# Reading a Nanobody Interface, One Substitution at a Time

The target is a type II toxin-antitoxin system mRNA interferase toxin of the RelE/StbE family, from Thermodesulfobacteriota.

Target sequence: MAWKVEFSNVAERQIHKLDRHVQQRIIDWLSDRIEGCKDPRHFGEPLKGGKAGFWRYRIGNYRILCELQDDRLVVLALNVGHRREIYSRKR

Starting nanobody, the first reference: QVQLVESGGGLVQAGGSLRLSCAASGFTFSTHAMAWYRQAPGKEREWVAAIGGDIKHKKYADSVKGRFTISRDNAKNTVYLQMNSLKPEDTAVYYCYVDDEGDYWGQGTQVTVSA

Predicted structure:
């Protein structure tokens, strides 16, 4: 059985705000590693300090917060953001 | 930098309700999942509930399903925990949590449920 990637409306909007080459890099990474995979937990990490069922992937300077839906074999991207946005937004 | 400040704890009779709040700052709130944990005396800190930045995706520990509701207001950078039908077993210090290149915790707010 193969896993698929889906995006929430929020994640789609966040991706569309990024430069085009960044959007493509994120999509390509997910397509190459997660789309069609047998185990999406082979990549990324669970959120630390908890068993919340949320998973994160790191793609360069970007992080993707996901929900792993085992019953549907779907990695649902919930949020996309720059890993250092706090650093940038202080200005 | 990252700051999490809980409020709304207190003493309540079994069967009662409390609403906890956590004000967050120092990071982009809407792109992060937020969670509540609790720690009773002599026990390990345990996860209670979590909510995605999209607001709709919520998860709960089995011990609180149907009684607790996590929510968030991204405009106010605040996450909430509505606790209904409280039991003495819910007595604990409740902590707000975020993962932003590391683990960040609030100072905690005490919830005490008397029989």
């Amino acid at each position: 059985m193969a896993w698929k990637v889906e995006f929430s409306n929020v994640a789609e909007r966040q991706i569309h705000k990024l430069d085009r080459h960044v959007q493509q890099r994120i999509i390509d990474w997910l397509s190459d590693r997660i789309e069609g995979c047998k185990d999406p937990r082979h990549f990324g990490e669970p959120l630390k300090g908890g068993k919340a069922g949320f998973w994160r992937y790191r793609i360069g300077n970007y992080r993707i917060l996901c929900e792993l839906q085992d019953d549907r074999l779907v990695v649902l991207a919930l949020n996309v953001g720059h890993r250092r946005e706090i650093y940038s937004r202080k200005r | 930098q990252v700051q999490l400040v809980e409020s709304g704890g207190g003493l309540v009779q079994a069967g009662g309700s409390l609403r906890l709040s956590c004000a967050a700052s120092g990071f982009t709130f809407s792109t992060h999942a937020m969670a509540w944990y609790r720690q009773a005396p002599g026990k390990e800190r345990e996860w209670v509930a979590a909510i995605g930045g999209d607001i709709k995706h919520k998860k709960y520990a089995d011990s609180v399903k149907g009684r607790f509701t996590i929510s968030r207001d991204n405009a106010k950078n605040t996450v909430y925990l509505q606790m209904n039908s409280l039991k003495p077993e819910d007595t604990a210090v409740y902590y707000c949590y975020v993962d932003d290149e590391g683990d960040y915790w609030g100072q905690g707010t005490q919830v005490t449920v008397s029989a």

Residues are numbered sequentially along each chain as shown. Every structure and every outcome here is computed by a prediction model; none has been tested in the laboratory.

## Trial 1: F27Y/A33P

Problem: Both substitutions fall in CDR1 of the binder. F27 only grazes the target's I86, while A33 sits against the target's F54 and L65. What happens when F27 gains a hydroxyl and A33 becomes proline?

Solution: The variant is predicted to bind worse, and the reference stays as it was. The model gives no placement reliable enough to read new contacts from. One possible reason is that proline, being rigid, disturbs the loop at a position that faces the target directly.

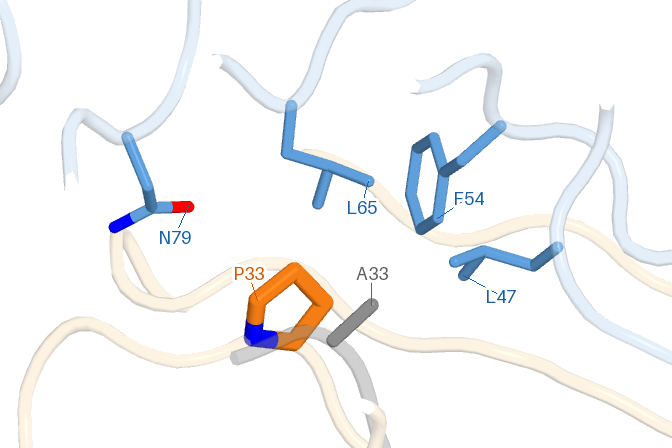
Close-up of A33P near the target's L47, F54, L65 and N79, with the old side chain gray, the new one orange and the target's residues blue. These views use one predicted model apiece and draw its polar contacts as dashes; a bond that most other predictions lack is treated as absent in the text.

## Trial 2: H57G/D100L

Problem: H57 in CDR2 lies against three hydrophobic target residues, F54, L76 and L78. D100 in CDR3 makes only slight contact with the target's R63. Can the binder do without the H57 side chain while D100 turns from acidic to greasy?

Solution: This one comes out behind in the prediction, so neither substitution is kept. The modelled pose is too uncertain to interpret. Glycine has no side chain to cover F54, L76 and L78, which may be part of the cost, but D100L changes at the same time.

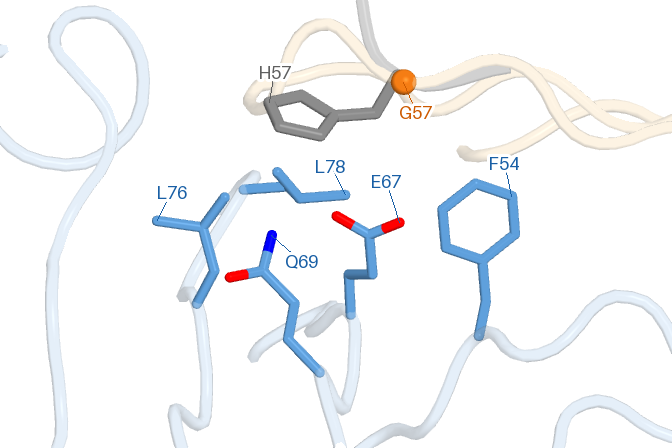
Close-up of H57G, laid onto the earlier design's pose, near the target's F54, E67, Q69, L76 and L78.

## Trial 3: T28V/H57D

Problem: T28 in CDR1 lightly touches the target's E85 and I86. H57 still rests on F54, L76 and L78. How does an acid fare at position 57, with a valine at 28?

Solution: The pair is expected to be a weaker binder, and the reference is unchanged. Again the interface cannot be read with confidence. A likely difficulty is placing a charged aspartate against a hydrophobic patch.

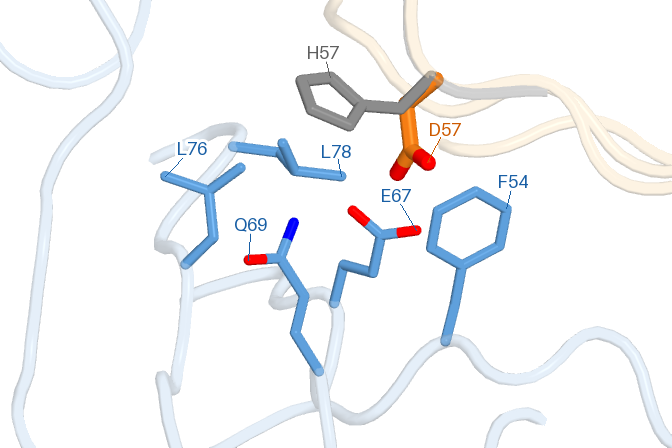
Close-up of H57D, laid onto the earlier design's pose, near the target's F54, E67, Q69, L76 and L78.

## Trial 4: G52N/H57I

Problem: G52 in CDR2 lightly touches the target's F54, L65 and N79, and H57 covers F54, L76 and L78. Here position 52 gains a polar side chain and position 57 a purely hydrophobic one. Does the greasy patch welcome isoleucine?

Solution: The variant is predicted to bind more weakly, and both substitutions are dropped. Isoleucine looks like a reasonable match for that patch, so the known contacts do not explain the result, and the uncertain pose adds no clue.

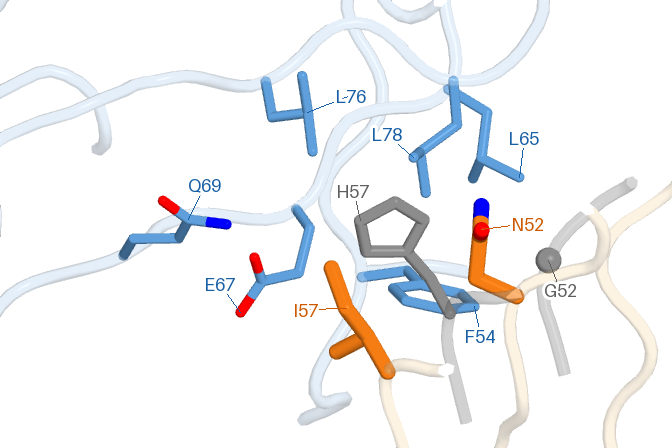
Close-up of G52N/H57I near the target's F54, L65, E67, Q69, L76 and L78.

## Trial 5: S30H/E101Y

Problem: S30 in CDR1 makes slight contact with the target's Q14 and N79. E101 in CDR3 forms a salt bridge with the target's R83. What is the price of giving up that charge pair for a tyrosine, with a histidine at 30?

Solution: There is hardly any price: the variant is predicted to bind about as well as the reference, which stays in place. The binder shifts its pose. H30 still only brushes N79, while Y101 now lies against R58, R63 and R83. Broad aromatic contact with several arginines may roughly offset the lost salt bridge.

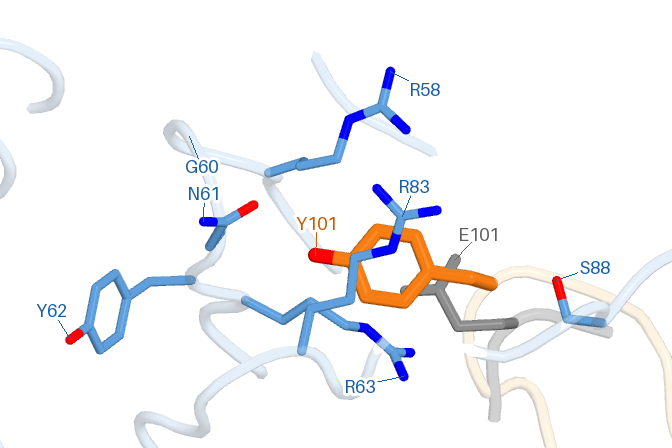
Close-up of E101Y near the target's R58, G60, N61, Y62, R63, R83 and S88.

## Trial 6: T31V/A33L/E101Y

Problem: E101Y returns, now with two CDR1 substitutions. T31 slightly touches the target's Q14, N79 and V80; A33 sits on F54 and L65; E101 pairs with R83. Do larger hydrophobic side chains in CDR1 change the picture?

Solution: They arrive with a gain: the trio is predicted to bind better and becomes the new reference. In a shifted pose, V31 meets V10, L33 keeps F54 and L65, and the backbones of both hydrogen-bond to N79. Y101 reaches Y62, R63, H82 and R83. H57 leaves F54 and hydrogen-bonds to E67. Better hydrophobic filling by V31 and L33 is a plausible contributor, though the three substitutions are not separated.

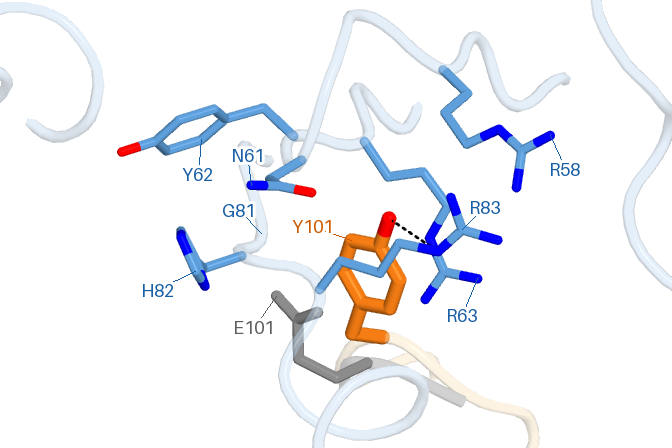
Close-up of E101Y, with the old binder laid onto the new pose, near the target's R58, N61, Y62, R63, G81, H82 and R83.

## Trial 7: V31H/H57K/D100W

Problem: In the new reference, V31 packs against the target's V10 and its backbone bonds to N79. H57 hydrogen-bonds to E67 and touches L78, while D100 barely meets R63. Can all three positions take larger or more polar replacements?

Solution: The triple variant comes out behind in the prediction, and the reference holds. Its pose is not dependable. Replacing V31 with a more polar histidine may weaken the fit to V10, but three simultaneous changes leave the cause open.

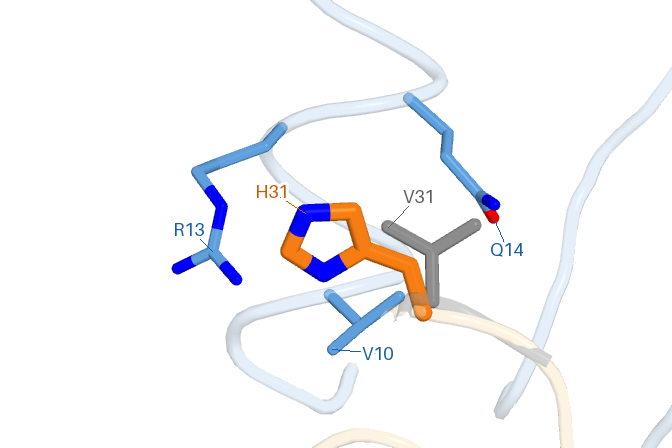
Close-up of V31H near the target's V10, R13 and Q14.

## Trial 8: H57V/D103K

Problem: H57 has its hydrogen bond to the target's E67 and a contact with L78. D103, near the end of CDR3, lies on K48 and forms a salt bridge with R56. What follows when 57 loses its polarity and 103 reverses its charge?

Solution: The variant is expected to be a weaker binder and is set aside. No trustworthy contacts emerge. The simplest inference is repulsion, since K103 would put a positive charge where the target already presents K48 and R56.

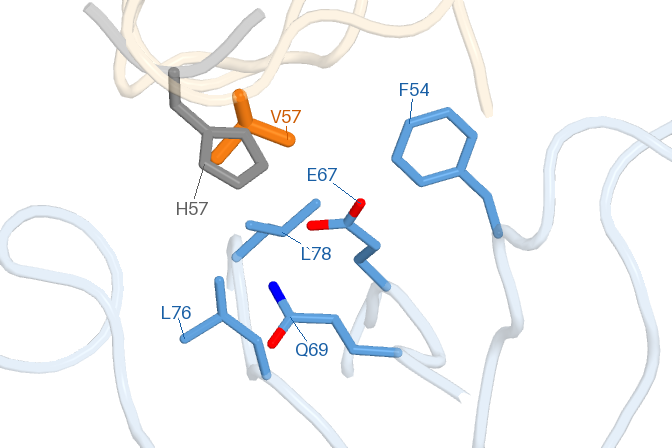
Close-up of H57V near the target's F54, E67, Q69, L76 and L78.

## Trial 9: G53D/G102R/D103P

Problem: G53 in CDR2 grazes the target's V10, G102 in CDR3 grazes R63, and D103 still pairs with R56. This variant adds an acid at 53, a base at 102 and a proline at 103. How much rearranged charge can the interface absorb?

Solution: Very little, it seems: the variant is predicted to bind far worse, and the reference is retained. The model does not settle on a clear pose. On the CDR3 side, an acid disappears and an arginine arrives beside a basic surface, a likely source of repulsion.

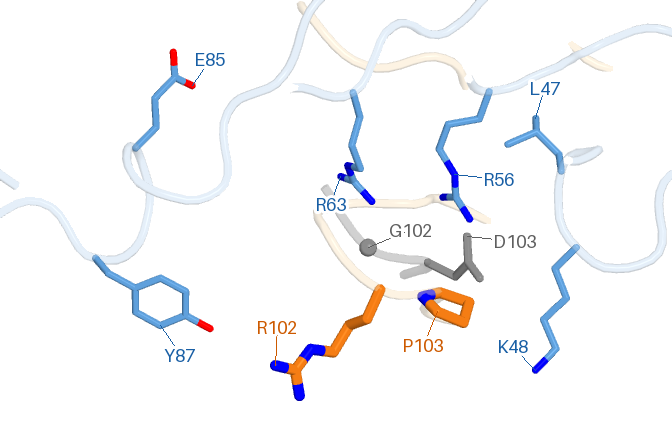
Close-up of G102R/D103P near the target's L47, K48, R56, R63, E85 and Y87.

## Trial 10: H32Q/G53P

Problem: H32 in CDR1 touches the target's N79 only slightly, and G53 does much the same with V10. Glutamine and proline take their places. Does either find more to hold?

Solution: Both do, and the pair is predicted to bind more tightly, so Q32 and P53 join the reference. Q32 hydrogen-bonds to N79 and P53 packs against V10. Elsewhere, D100 gains a salt bridge with R84, while the L33 backbone loses its bond to N79. Matching a polar side chain to N79 and a nonpolar one to V10 probably helps, though the shares cannot be divided.

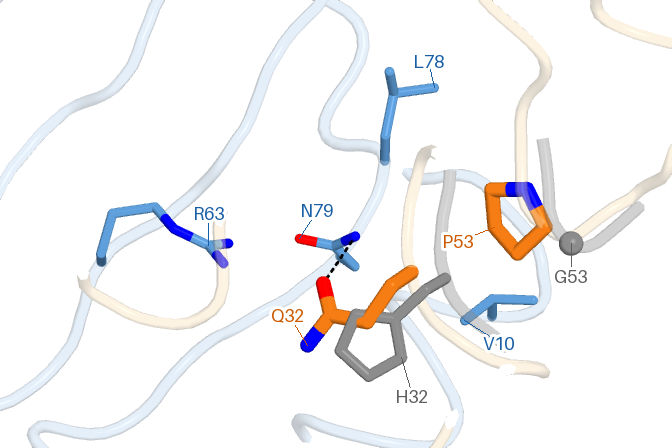
Close-up of H32Q/G53P near the target's V10, R63, L78 and N79.

## Trial 11: D100L/G102E

Problem: D100 now holds a salt bridge with the target's R84, and G102 has no lasting contact. The substitutions remove the acid at 100 and place one at 102. Is the move worthwhile?

Solution: The variant comes out ahead in the prediction, and L100 and E102 enter the reference. L100 merely grazes R63, but E102 forms a salt bridge with R58, and the Y101 backbone also bonds to R58. The new charge pair may compensate for the one lost at R84.

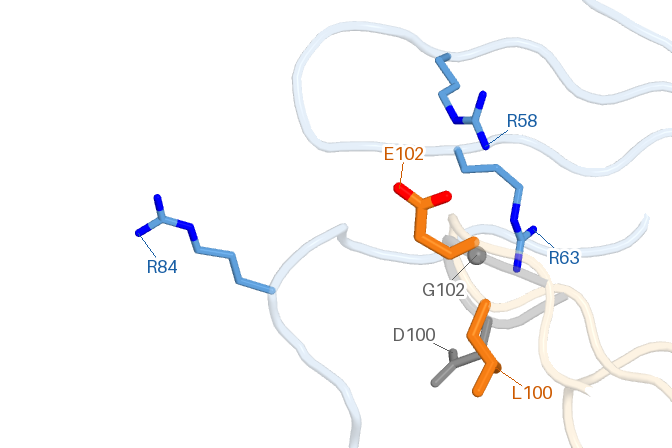
Close-up of D100L/G102E near the target's R58, R63 and R84.

## Trial 12: K56I/H57T

Problem: K56 in CDR2 has no steady partner on the target, whereas its neighbor H57 hydrogen-bonds to E67. What if the first turns hydrophobic and the second becomes a small threonine?

Solution: The pair is predicted to bind worse, leaving the reference alone. Neither new side chain makes a steady contact, and the binder's R45 also loses its contact with K48. The missing hydrogen bond to E67 is one possible cost, but K56I clouds the reading.

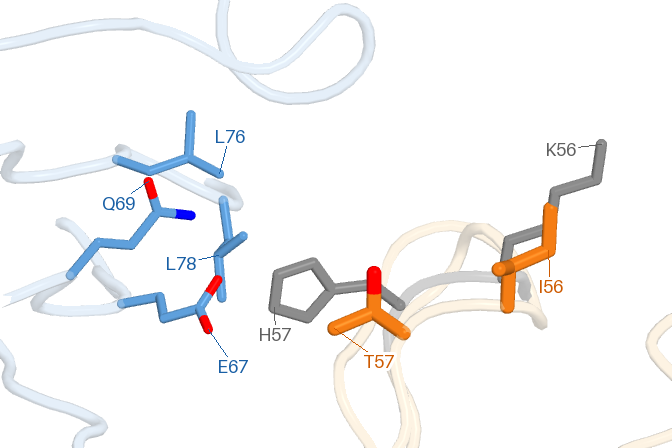
Close-up of K56I/H57T near the target's E67, Q69, L76 and L78.

## Trial 13: G26Y/P53A/D103V

Problem: G26, at the start of CDR1, brushes the target's Y87. P53 packs on V10, and D103 keeps its salt bridge with R56. Can a new aromatic at 26 balance a smaller residue at 53 and an uncharged one at 103?

Solution: Not in this combination, which is expected to be a weaker binder; the reference stands. Y26 does reach R89, and A53 still packs on V10. V103, however, only skims R56. Loss of the acid at 103 is the most evident deficit, though not an isolated one.

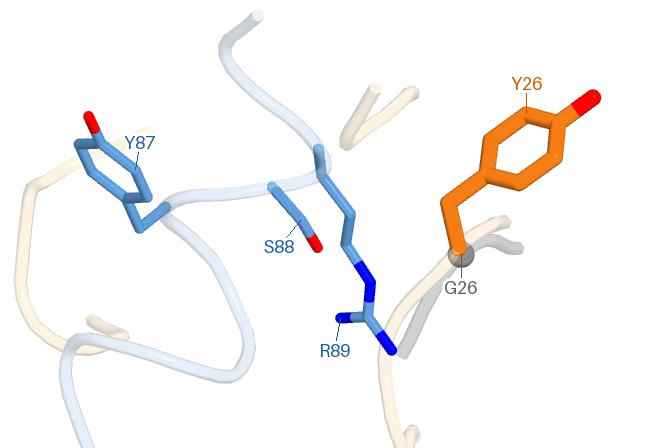
Close-up of G26Y near the target's Y87, S88 and R89.

## Trial 14: D99Y/Y101R

Problem: D99 in CDR3 forms salt bridges with the target's R56 and R63. Y101 touches R58, N61, Y62, R63 and R83, and its side chain hydrogen-bonds to the backbone of G60. What becomes of this center when the acid turns aromatic and the aromatic turns basic?

Solution: It fares badly: the variant is predicted to bind much more weakly, and neither substitution is carried forward. The pose shifts. Y99 keeps contact with R56 and R63 but has no charge to pair with them, and R101 is left with R83 and Y87. Removing an acid and adding a base against an arginine-rich surface is the likely problem.

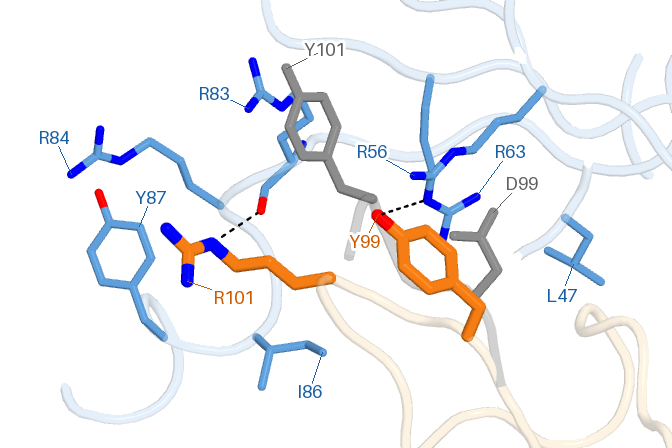
Close-up of D99Y/Y101R near the target's L47, R56, R63, R83, R84, I86 and Y87.

## Trial 15: S30D/L33V

Problem: S30 has no steady contact, while L33 packs on the target's F54 and L65. Valine is one carbon shorter than leucine. Does that matter, with an aspartate added at 30?

Solution: The variant comes out behind in the prediction, so L33 and S30 remain. D30 finds no steady partner. V33 touches L65 and L78 but no longer F54, and the smaller side chain may fill this hydrophobic spot less well. S30D could also contribute.

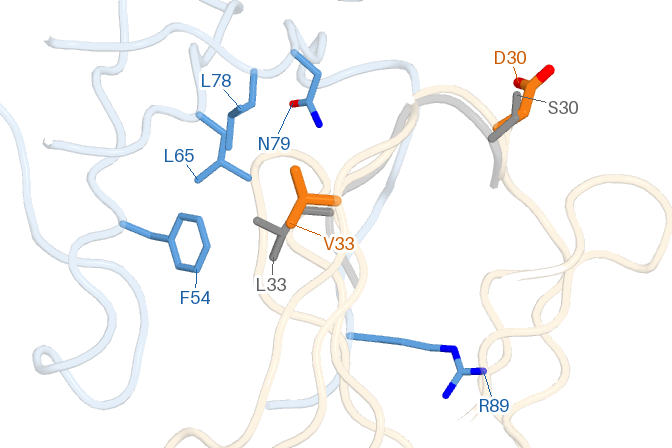
Close-up of S30D/L33V near the target's F54, L65, L78, N79 and R89.

## Trial 16: G52T/H57T

Problem: H57T returns, this time beside G52T. In the reference, G52 has no steady contact and H57 hydrogen-bonds to the target's E67. Can a side chain at 52 alter the balance?

Solution: The pair is predicted to bind better, and T52 and T57 become part of the reference. T57 barely touches E67, so that lost bond is not decisive here. T52 packs on F54 and L78, and D103 adds a salt bridge with K48, although P53 gives up V10. The new nonpolar contact made by T52 is a reasonable explanation.

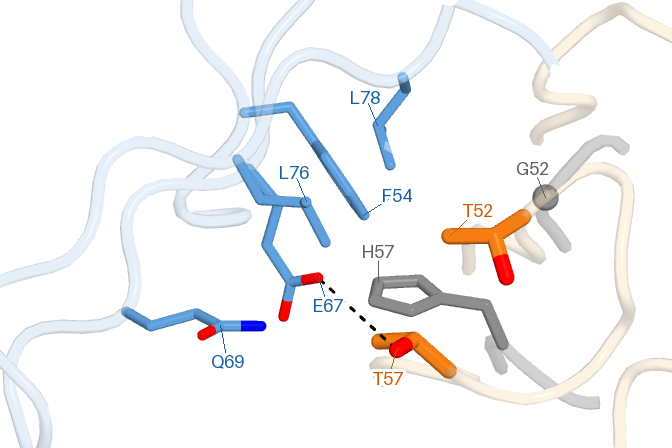
Close-up of G52T/H57T near the target's F54, E67, Q69, L76 and L78.

## Trial 17: V31L/D99Y

Problem: V31 packs on the target's V10, with its backbone bonded to N79. D99 has its salt bridges to R56 and R63. D99Y is back, now with a slightly larger hydrophobic residue at 31. Where does this lead?

Solution: To a variant predicted to bind more weakly, with the reference unchanged. L31 preserves both of V31's contacts. Y99 touches L47, R56, R63 and L65 but loses the salt bridges, and Y101 drops its bonds to R58 and G60. The missing negative charge is the likelier cause.

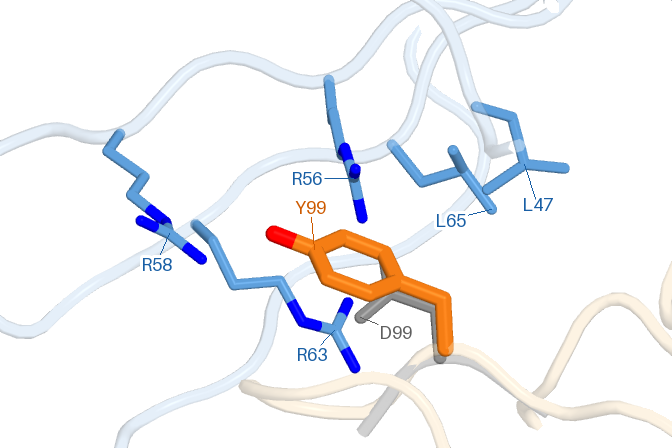
Close-up of D99Y near the target's L47, R56, R58, R63 and L65.

## Trial 18: V31R/T52M

Problem: V31 still covers the target's V10, and T52 packs on F54 and L78. Arginine and methionine are longer than the residues they replace. Does extra reach bring extra binding?

Solution: The model says no: the variant is expected to be a weaker binder, and the reference is kept. R31 gains a salt bridge with E85, and its backbone bonds to Q14 and N79, but the contact with V10 is gone. M52 keeps L78 and loses F54. Lost hydrophobic contact may outweigh the new charge pair.

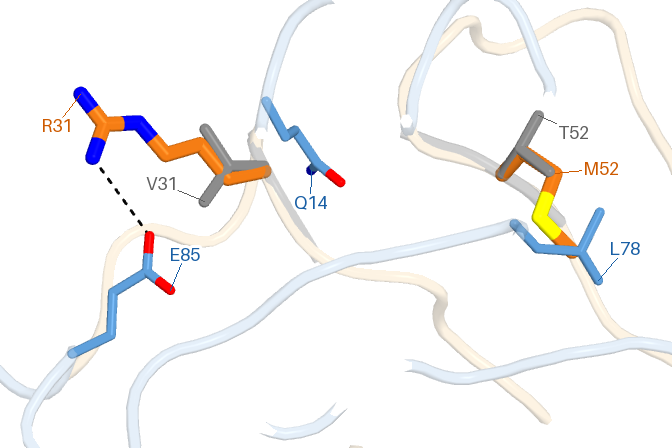
Close-up of V31R/T52M, with the old binder laid onto the new pose, near the target's Q14, L78 and E85.

## Trial 19: Y97R/Y104F

Problem: Y97 in CDR3 packs on the target's L47, while Y104 has no steady contact. One becomes basic, and the other loses its hydroxyl. How does the surface respond?

Solution: The variant is predicted to bind worse, and the reference survives intact. F104 does pack on I86, but R97 sits close to the target's R56, a positive charge near another. D103 also loses its salt bridge with K48. Charge repulsion at 97 is the plainest inference.

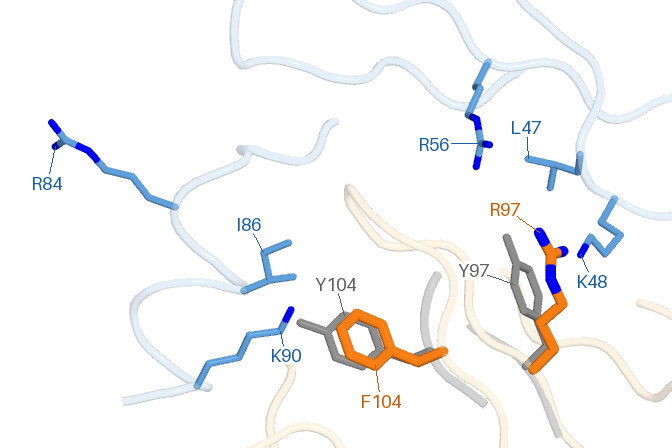
Close-up of Y97R/Y104F near the target's L47, K48, R56, R84, I86 and K90.

## The best design

The last reference is the overall best. It carries T31V/H32Q/A33L/G52T/G53P/H57T/D100L/E101Y/G102E and is predicted to bind far better than the starting nanobody.

Final sequence: QVQLVESGGGLVQAGGSLRLSCAASGFTFSVQLMAWYRQAPGKEREWVAAITPDIKTKKYADSVKGRFTISRDNAKNTVYLQMNSLKPEDTAVYYCYVDLYEDYWGQGTQVTVSA

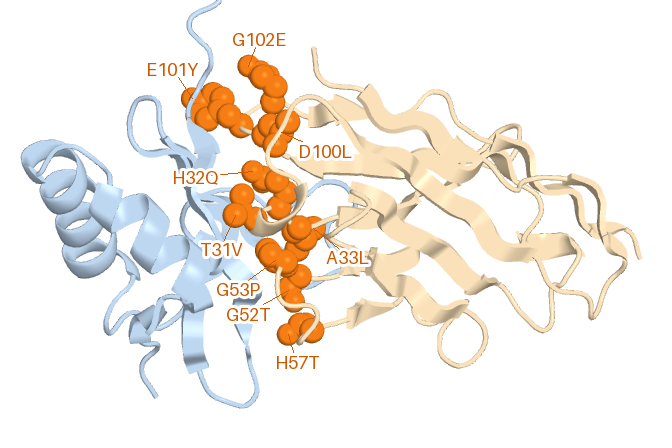
The whole final complex, with the target pale blue, the binder pale orange and the side chains that differ from the start shown as orange spheres.

## What this target wants from a binder

The predictions favor a binder with two distinct faces. CDR1 and CDR2 meet a largely hydrophobic area around the target's V10, F54, L65 and L78. There, V31, L33 and T52 suit the surface with compact, mostly nonpolar side chains. Histidine, leucine and arginine at 31, proline and valine at 33, and asparagine and methionine at 52 all appear in losing variants, always with companions. Q32 adds a polar match to N79, and K59, never varied, pairs with E67.

CDR3 faces a basic surface, so acids are favored. D99 pairs with R56 and R63, and D103 with K48 and R56; every variant that replaces either one comes out behind, though never as a single substitution. E102 gains a salt bridge with R58 on arrival, but it is not among the steady contacts of the final model. Y101 supplies broad aromatic contact with R63, R83 and their neighbors, and Y97 rests on L47. Arginine at 97, 101 or 102 is best avoided.

Position 57 calls for caution. Glycine, aspartate, isoleucine, lysine and valine all fall behind in company, and threonine comes out ahead only alongside T52. L100 likewise loses in one pairing and wins in another. Such positions are best judged together with their neighbors.